The starting design is a 126-residue nanobody that sits against the β-strands of a YbjN domain-containing protein from Neisseria. Every structure and binding effect described here comes from computation, and none has been measured.

Target sequence: MKDVNSVNKIIKTFFEKKEWRFQEVKLKERNFYAFFIYFHKVESDDDNSWSIMLHIDEEGRFIQLLSILNTRELKFMEEKIKLFEFLFEINQKHKLIKCGYSNNKITYFVDVLVGDSLLTDEQLDRAFSAMLYNLNYSHENIKDYLE

Starting nanobody: EVQLVESGGGLVQPGGSLRLSCAASGRTSNRIVMAWFRQAPGQEREFVAGIVMIIDKTLYADSVRGRFTNSRDNSKNTLYLQMNSLRAEDTAVYYCAAQLLDLDTTTTLGEDDYYWGQGTLVTVSS

Modelled complex:
């Protein structure tokens, strides 16, 4: 029988093989199982990293990656429209990724349906690649909107 | 390290409302879970409500669902618990709690891995 612990172990092993540092959170009584992973942005100036949360849901049958970029307060409608057009382009043209905007935050999602199947490294690789690509794509194209 | 200071407790009649506040200071950028717990006399501390900070996902104990609401003000580093329709069994010391990210360890954060505030007393009595 599939359970959260078996999926959790597969994911943890994947991170270890990648040599990625992560923080596991396991609130069993809350039915909340997650990993927080941090990646350094492209080199140079600040120590900020992109943070990705992987959330295990539906007793291991569903996995969601989530990340947030904070924006500065956008006071002018023209700025908001340009941001929304950028996000619509991602939603329309980019595979595996969804994004939205509220409360000065851009939220990115990548969903992985596992169902009763075995979660694979390829599924995880593609999910993290989609997330990291779009975080970098956004940083390169809308950083003037970002905090 | 993070410091958590609760306020807003007091005496209230059944059916009344209170709003608790938890002000955070110190190293606040590493908070990944913020939560409220409570402890009644002679009982173990129990989870009441929580927020997973990165996704703004709220979690509630079944006993308070629909009556209590978590919220926050990031500009003030403050977590709120709005408590409505209070009952005698809600009488307890309420604690604000936080889990902090620490990538320098491989430790899994579980149900007991919180930094705690000092608590604020809520008494629901006629």
């Amino acid at each position: 029988m599939k359970d959260v612990n078996s999926v959790n172990k597969i994911i943890k092993t994947f991170f270890e093989k990648k040599e990625w540092r992560f923080q596991e959170v396991k609130l069993k009584e809350r039915n909340f199982y997650a990993f927080f992973i941090y990646f350094h942005k492209v080199e140079s100036d600040d120590d900020n990293s992109w943070s990705i949360m992987l959330h295990i849901d539906e007793e291991g049958r569903f996995i969601q990656l989530l990340s947030i970029l904070n924006t500065r307060e956008l006071k002018f409608m023209e700025e908001k429209i340009k941001l929304f057009e950028f996000l619509f382009e991602i939603n329309q043209k980019h595979k595996l990724i969804k994004c939205g905007y509220s409360n000065n935050k851009i939220t990115y999602f990548v969903d992985v349906l596992v169902g009763d199947s075995l979660l694979t490294d390829e599924q995880l690789d593609r999910a993290f690649s989609a997330m990291l690509y779009n975080l970098n794509y956004s940083h390169e194209n809308i950083k003037d909107y970002l905090e | 390290e993070v410091q958590l200071v609760e306020s807003g407790g007091g005496l209230v009649q059944p059916g009344g409302s209170l709003r608790l506040s938890c002000a955070a200071s110190g190293r606040t950028s590493n908070r990944i879970v913020m939560a409220w717990f409570r402890q009644a006399p002679g009982q173990e501390r129990e989870f009441v409500a929580g927020i997973v900070m990165i996704i703004d996902k709220t979690l509630y104990a079944d006993s308070v669902r629909g009556r209590f609401t978590n919220s926050r003000d990031n500009s003030k580093n403050t977590l709120y618990l709005q408590m409505n329709s209070l009952r005698a069994e809600d009488t307890a010391v309420y604690y604000c709690a936080a889990q902090l990210l620490d990538l320098d360890t491989t430790t899994t954060l579980g149900e007991d891995d919180y930094y705690w505030g000092q608590g604020t007393l809520v008494t629901v009595s006629s």

Numbering runs sequentially along each chain, without an antibody scheme. The binder's CDR3 follows the target strand from F22 to L27, with its L109 making main-chain hydrogen bonds to target E24 and K26. Binder D104 forms a salt bridge with target R21 at one end of this stretch, and binder E111 meets the helical target residues K28 and E29 at the other. Binder I32, L101 and L103 cover the target's F36 and Y38, while I54 and I55 of CDR2 share a hydrophobic patch formed by target M53, L66 and I68. This design is the current lead until a step improves on it.

## Step 1: Positions 56, 108 and 109

The binder takes three swaps, D56K, T108F and L109Q, and computed binding goes down sharply. The variant cannot be placed reliably, so only the old contacts offer clues. D56K puts a positive charge where there was a salt bridge to target K105, T108F removes a hydroxyl beside target E24, and L109Q makes the side chain against target Q23 and V25 polar. Any of these could hurt, and none is kept.

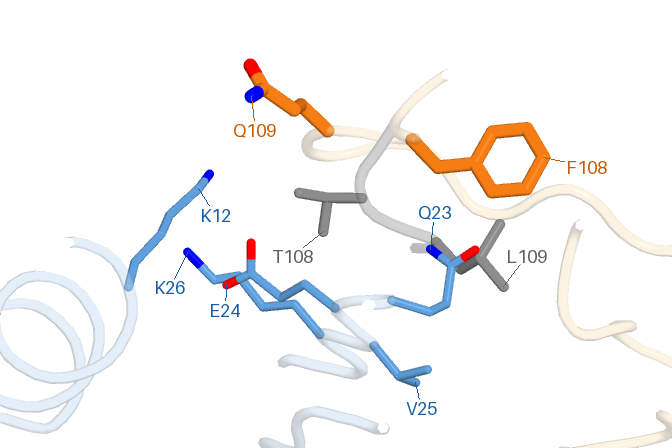
L109Q and T108F, laid onto the earlier pose near target Q23 to K26, with old side chains in gray, new ones in orange and target residues in blue. Dashes in these pictures mark polar contacts in a single prediction; some don't hold up in repeat predictions, and the text doesn't count them.

## Step 2: Positions 99 and 103

With Q99M and L103P, computed binding goes up. The glutamine only grazed target V25 and L27, whereas methionine settles against L27, a reasonable nonpolar match. Proline keeps the contact with target Y38, gives up F22 and adds a backbone hydrogen bond to R21. Elsewhere, binder I32 reaches target V25, and binder E111 loses its hydrogen bonds. Either swap could supply the gain, and both enter the current lead.

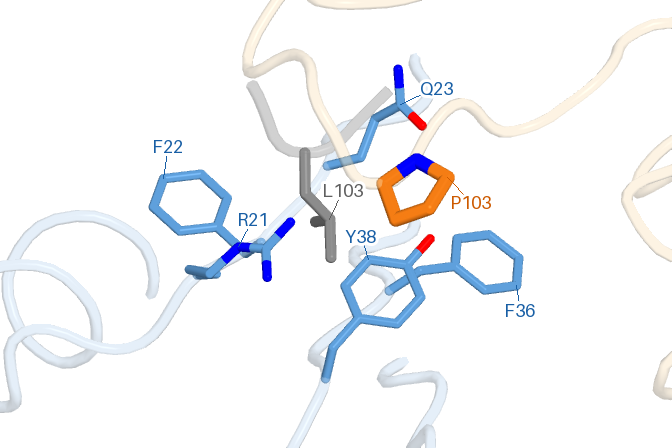
L103P beside target R21, F22, Q23, F36 and Y38.

## Step 3: Positions 57 and 111

K57T and E111Y together send computed binding far down, leaving no dependable model of the complex. Binder K57 had no stable partner, while E111 lay against target L27, close to the like-charged E29. Removing that repulsion might seem helpful, but any benefit is outweighed by something in this pair. The current lead stays.

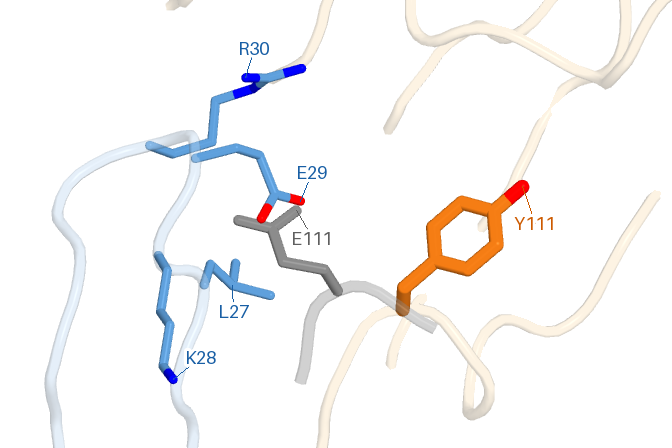
E111Y with target L27, K28, E29 and R30.

## Step 4: Positions 32, 105 and 109

Next come I32V, T105I and L109Y, and computed binding rises. The shorter valine holds target F36 but lets go of V25, which binder M99 and L101 now contact. Binder I105 gains a backbone hydrogen bond to target Q23, and the one from P103 moves there from target R21. Tyrosine keeps the main-chain pairing with target E24 and K26 and rests against Q23. The loop appears to reseat around that glutamine, and all three swaps carry forward.

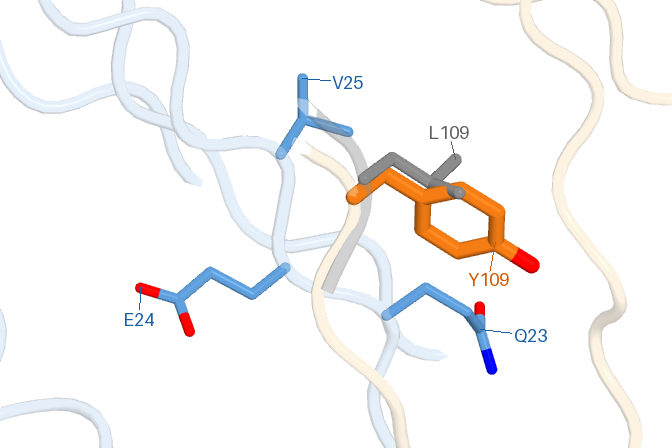
L109Y alongside target Q23, E24 and V25.

## Step 5: Position 109

Y109L restores the original leucine, and computed binding goes down. The main-chain bonds to target E24 and K26 survive, but this position no longer covers Q23. Binder P103 also loses its bond to that glutamine, and L101 leaves target V25. This single swap shows that tyrosine contributes in the present loop, perhaps because its broad ring gives the glutamine a better surface to lie on. Y109 stays.

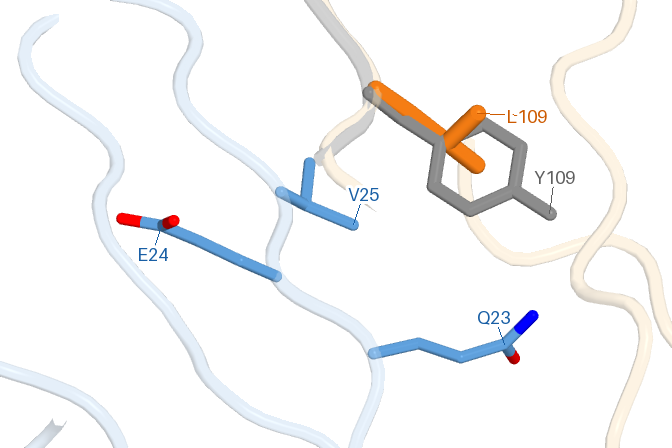
Y109L next to target Q23, E24 and V25.

## Step 6: Position 104

The single swap D104N lowers computed binding. Aspartate made a backbone hydrogen bond to target R21, while asparagine only brushes R21 and Q23. The two are nearly the same shape, so the negative charge near the arginine may be what counts. There are distant shifts too: binder I54 leaves target L66 and I68, although binder D56 gains a salt bridge to target K105. The current lead keeps D104.

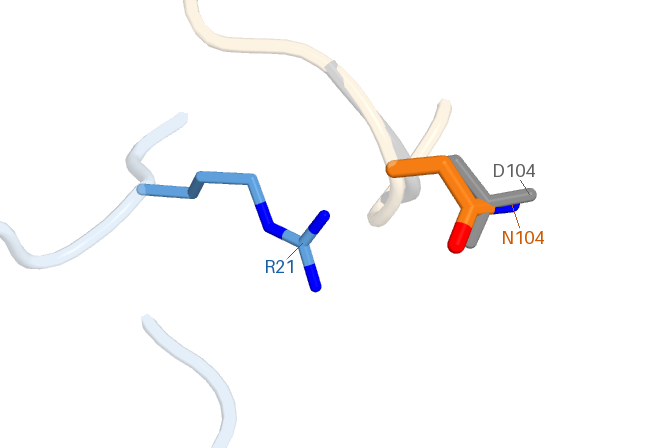
D104N and target R21.

## Step 7: Positions 101 and 111

When L101W is paired with E111Y, computed binding drops steeply, and no trustworthy pose emerges. Binder L101 fitted among target Q23, V25 and F36, where tryptophan may be too large. E111Y was also part of the loss in step 3, however, so the blame cannot be assigned. Both swaps are discarded.

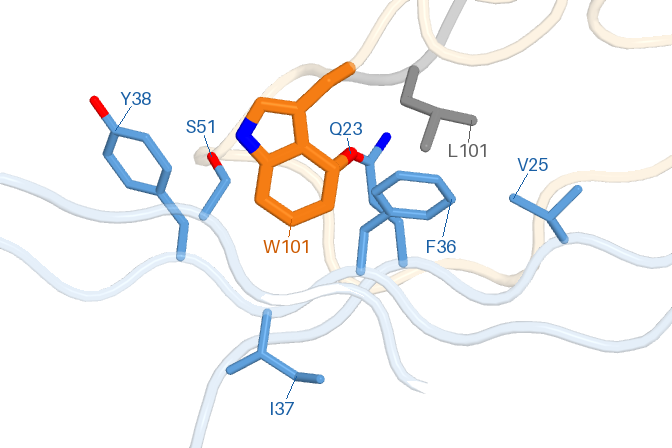
L101W among target Q23, V25, F36 and Y38.

## Step 8: Positions 52 and 101

V52L with L101Y takes computed binding a long way down. Binder V52 lay against target F32, and L101 against target Q23, V25 and F36. Both swaps enlarge side chains that were already in contact, so crowding is plausible, though the variant's placement is too uncertain to confirm it. Neither is kept.

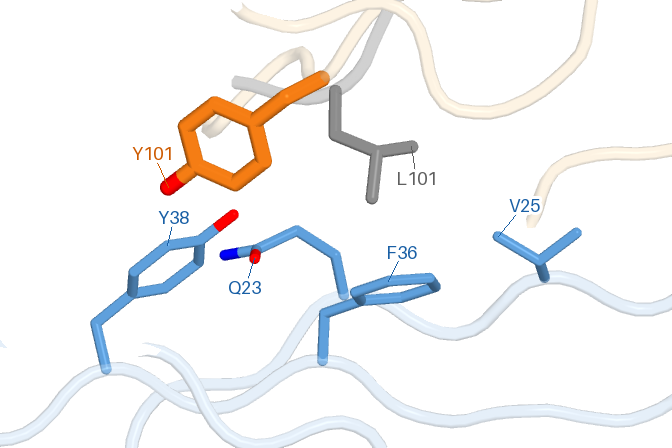
L101Y laid onto the earlier pose, with target Q23, V25, F36 and Y38.

## Step 9: Position 103

With P103V alone, computed binding goes up. Valine does what proline did, touching target Y38 and making a backbone hydrogen bond to Q23, while binder L101 loses its contact with target V25. The contacts do not explain the gain. Releasing the proline ring may let the loop relax while keeping a small nonpolar group on the tyrosine. V103 joins the current lead.

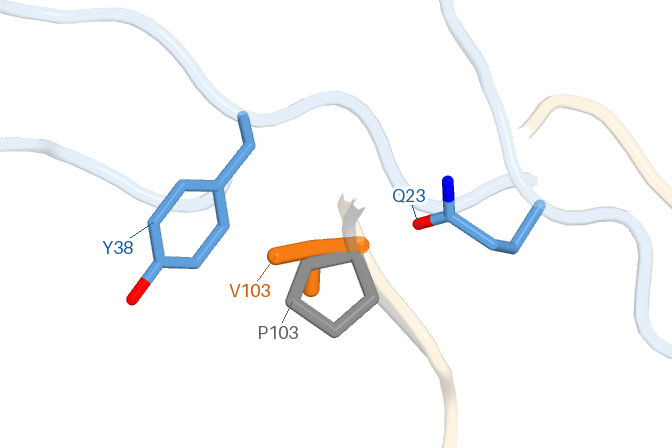
P103V beside target Q23 and Y38.

## Step 10: Positions 30, 106 and 111

After N30H, T106L and E111D, computed binding falls heavily, and the binder has no well-defined placement. Binder N30 had no regular contact. T106 hydrogen-bonded to the backbone of target F22, which a leucine side chain cannot do. Binder E111 had regained its bonds to the backbone of target K28 and E29, and aspartate may be too short to make them. The current lead is unchanged.

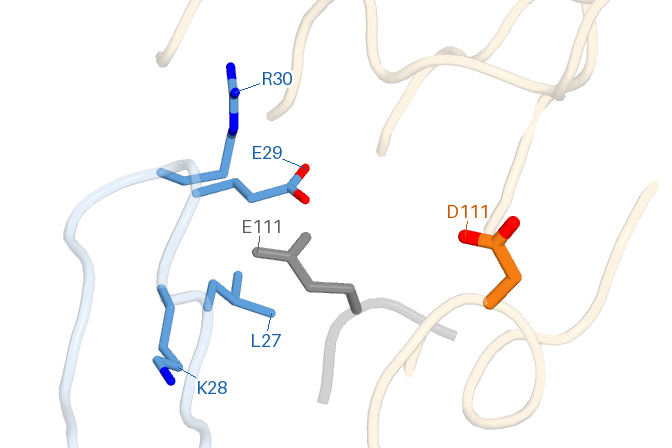
E111D superimposed on the earlier pose near target L27 to R30.

## Step 11: Positions 30, 104 and 114

This step combines N30V, D104H and Y114L, and computed binding goes far down. The pose becomes unreliable, although all three positions looked peripheral: binder D104 by now only skimmed target R21 and Q23, Y114 skimmed target L27, and N30 had no lasting partner. Losing the charge at 104 would fit step 6, but the contacts do not account for so large an effect. All three are dropped.

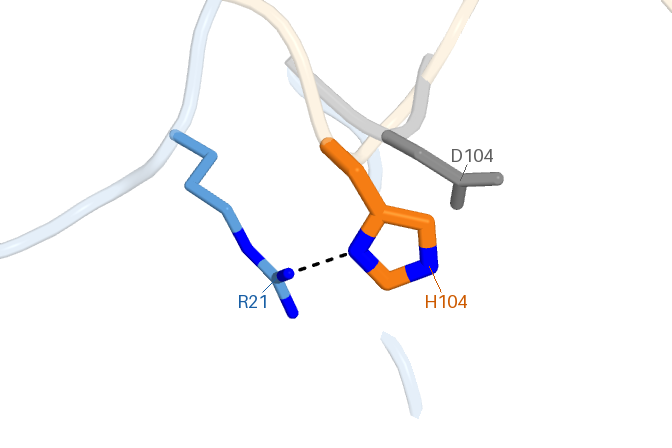
D104H near target R21.

## Step 12: Positions 59, 101 and 103

Three aromatic swaps, L59F, L101Y and V103Y, bring computed binding down sharply. Binder F59 keeps target R30 and adds F32, and Y101 still meets target Q23 and F36. Binder Y103 stays on target Y38 but loses the backbone bond to Q23, and E111 loses its bond to target K28 while gaining a salt bridge with R30. The rings find partners, then, but may push the loop out of its hydrogen-bonding geometry. None carries forward.

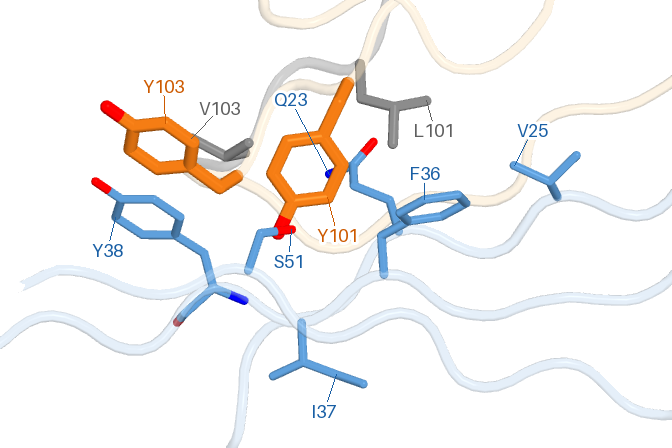
L101Y and V103Y with target Q23, V25, F36 and Y38.

## Step 13: Position 109 again

Y109N by itself produces a large fall in computed binding. Asparagine could in principle make the same main-chain bonds to target E24 and K26, yet the complex can no longer be modelled with confidence. Since leucine cost less, a sizeable side chain with nonpolar surface probably helps hold this strand pairing together. The tyrosine remains.

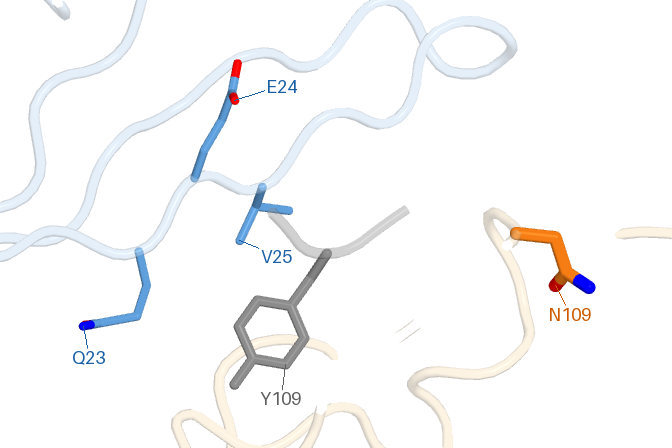
Y109N laid onto the earlier pose beside target Q23, E24 and V25.

## Step 14: Position 57

On the lone swap K57S, computed binding goes down steeply. Lysine made only glancing contact with target H55, and serine makes no consistent contact, so the interface offers little explanation. The lysine may support the shape of CDR2 or the charge balance. It stays, and the result warns that K57T could have contributed to the loss in step 3.

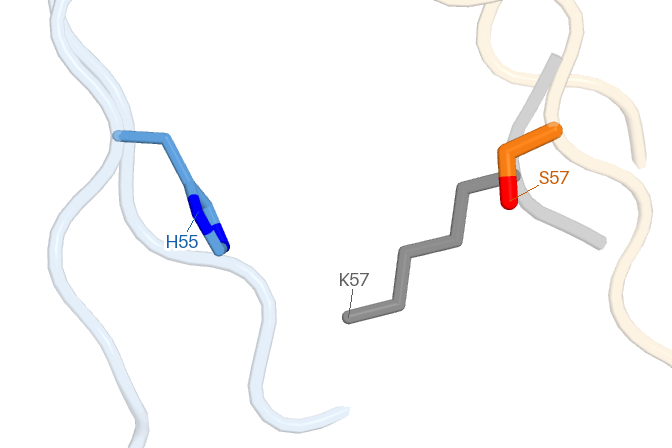
K57S and target H55.

## Step 15: Positions 32, 104 and 111

With V32Y, D104H and E111R, computed binding plunges and no credible pose remains. Tyrosine adds bulk where valine met target F36, histidine removes the acid near target R21, and arginine reverses the charge of a group bonded to the backbone of target K28 and E29. Their effects cannot be separated, and the current lead stands.

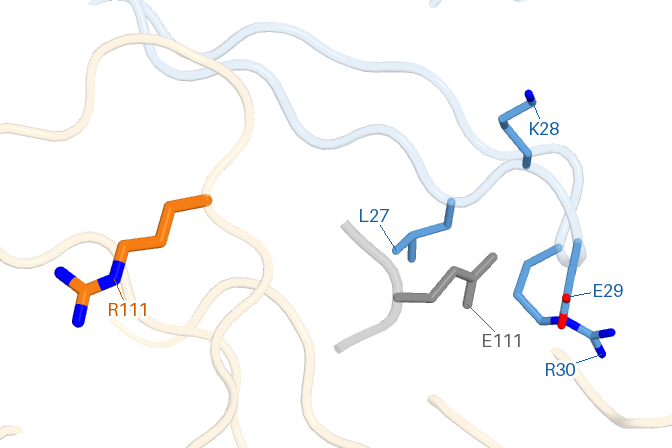
E111R placed on the earlier pose, with target L27 to R30.

## Step 16: Positions 103 and 106

V103D and T106P drive computed binding far down. Aspartate gives up target Y38 and the backbone bond to Q23. Proline, lacking threonine's hydroxyl, loses the hydrogen bond to target F22 and most of the contact with it. Neighbouring binder T107 also loses its main-chain bond to F22, suggesting that this end of the pairing comes loose. Neither swap is kept.

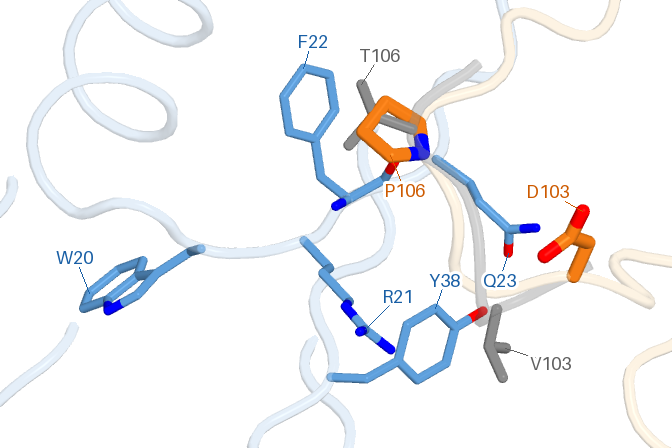
T106P and V103D near target W20 to Q23 and Y38.

## The final design

The best design is the one from step 9, with computed binding far above the start. It carries I32V, Q99M, L103V, T105I and L109Y.

Final nanobody: EVQLVESGGGLVQPGGSLRLSCAASGRTSNRVVMAWFRQAPGQEREFVAGIVMIIDKTLYADSVRGRFTNSRDNSKNTLYLQMNSLRAEDTAVYYCAAMLLDVDITTTYGEDDYYWGQGTLVTVSS

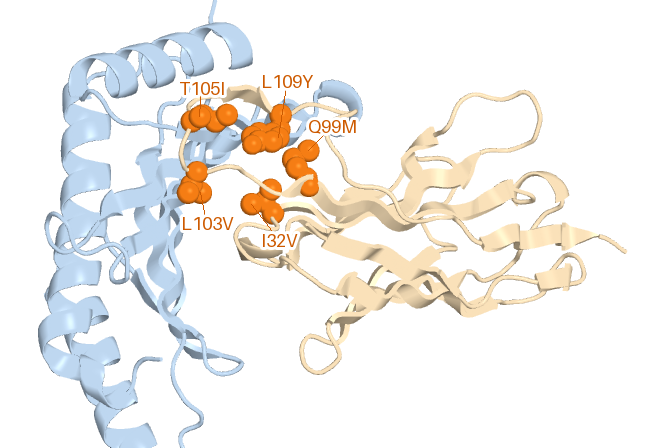
The whole final complex, with the target in pale blue, the binder in pale orange and side chains that differ from the start as orange spheres.

## What this target wants

The predictions favor a CDR3 that lies along the target's F22 to K26 strand. In the confidently modelled final interface, binder T107 and Y109 pair with its main chain, T106 and T108 add hydrogen bonds, and D102, V103 and I105 all make backbone bonds to target Q23. Single swaps support tyrosine over leucine or asparagine at 109, and valine over proline at 103, against target Y38.

Around that strand, the favored side chains are mostly nonpolar and moderate in size: binder V32 and L101 on target F36, M99 on target V25, V52 on target F32, and I54 and I55 on target M53 and L66. Binder F47 and L59 lie against target R30, and binder E111 reaches the backbone of target K28 and E29.

The predictions also favor keeping binder K57 and D104, since single swaps at each lower computed binding despite their sparse contacts. Aromatic rings at 101 and replacements of T106 or E111 are best avoided too, though these were tried only alongside other swaps. Extra bulk or an extra salt bridge appears to be worth less here than preserving the loop's hydrogen bonds to the target.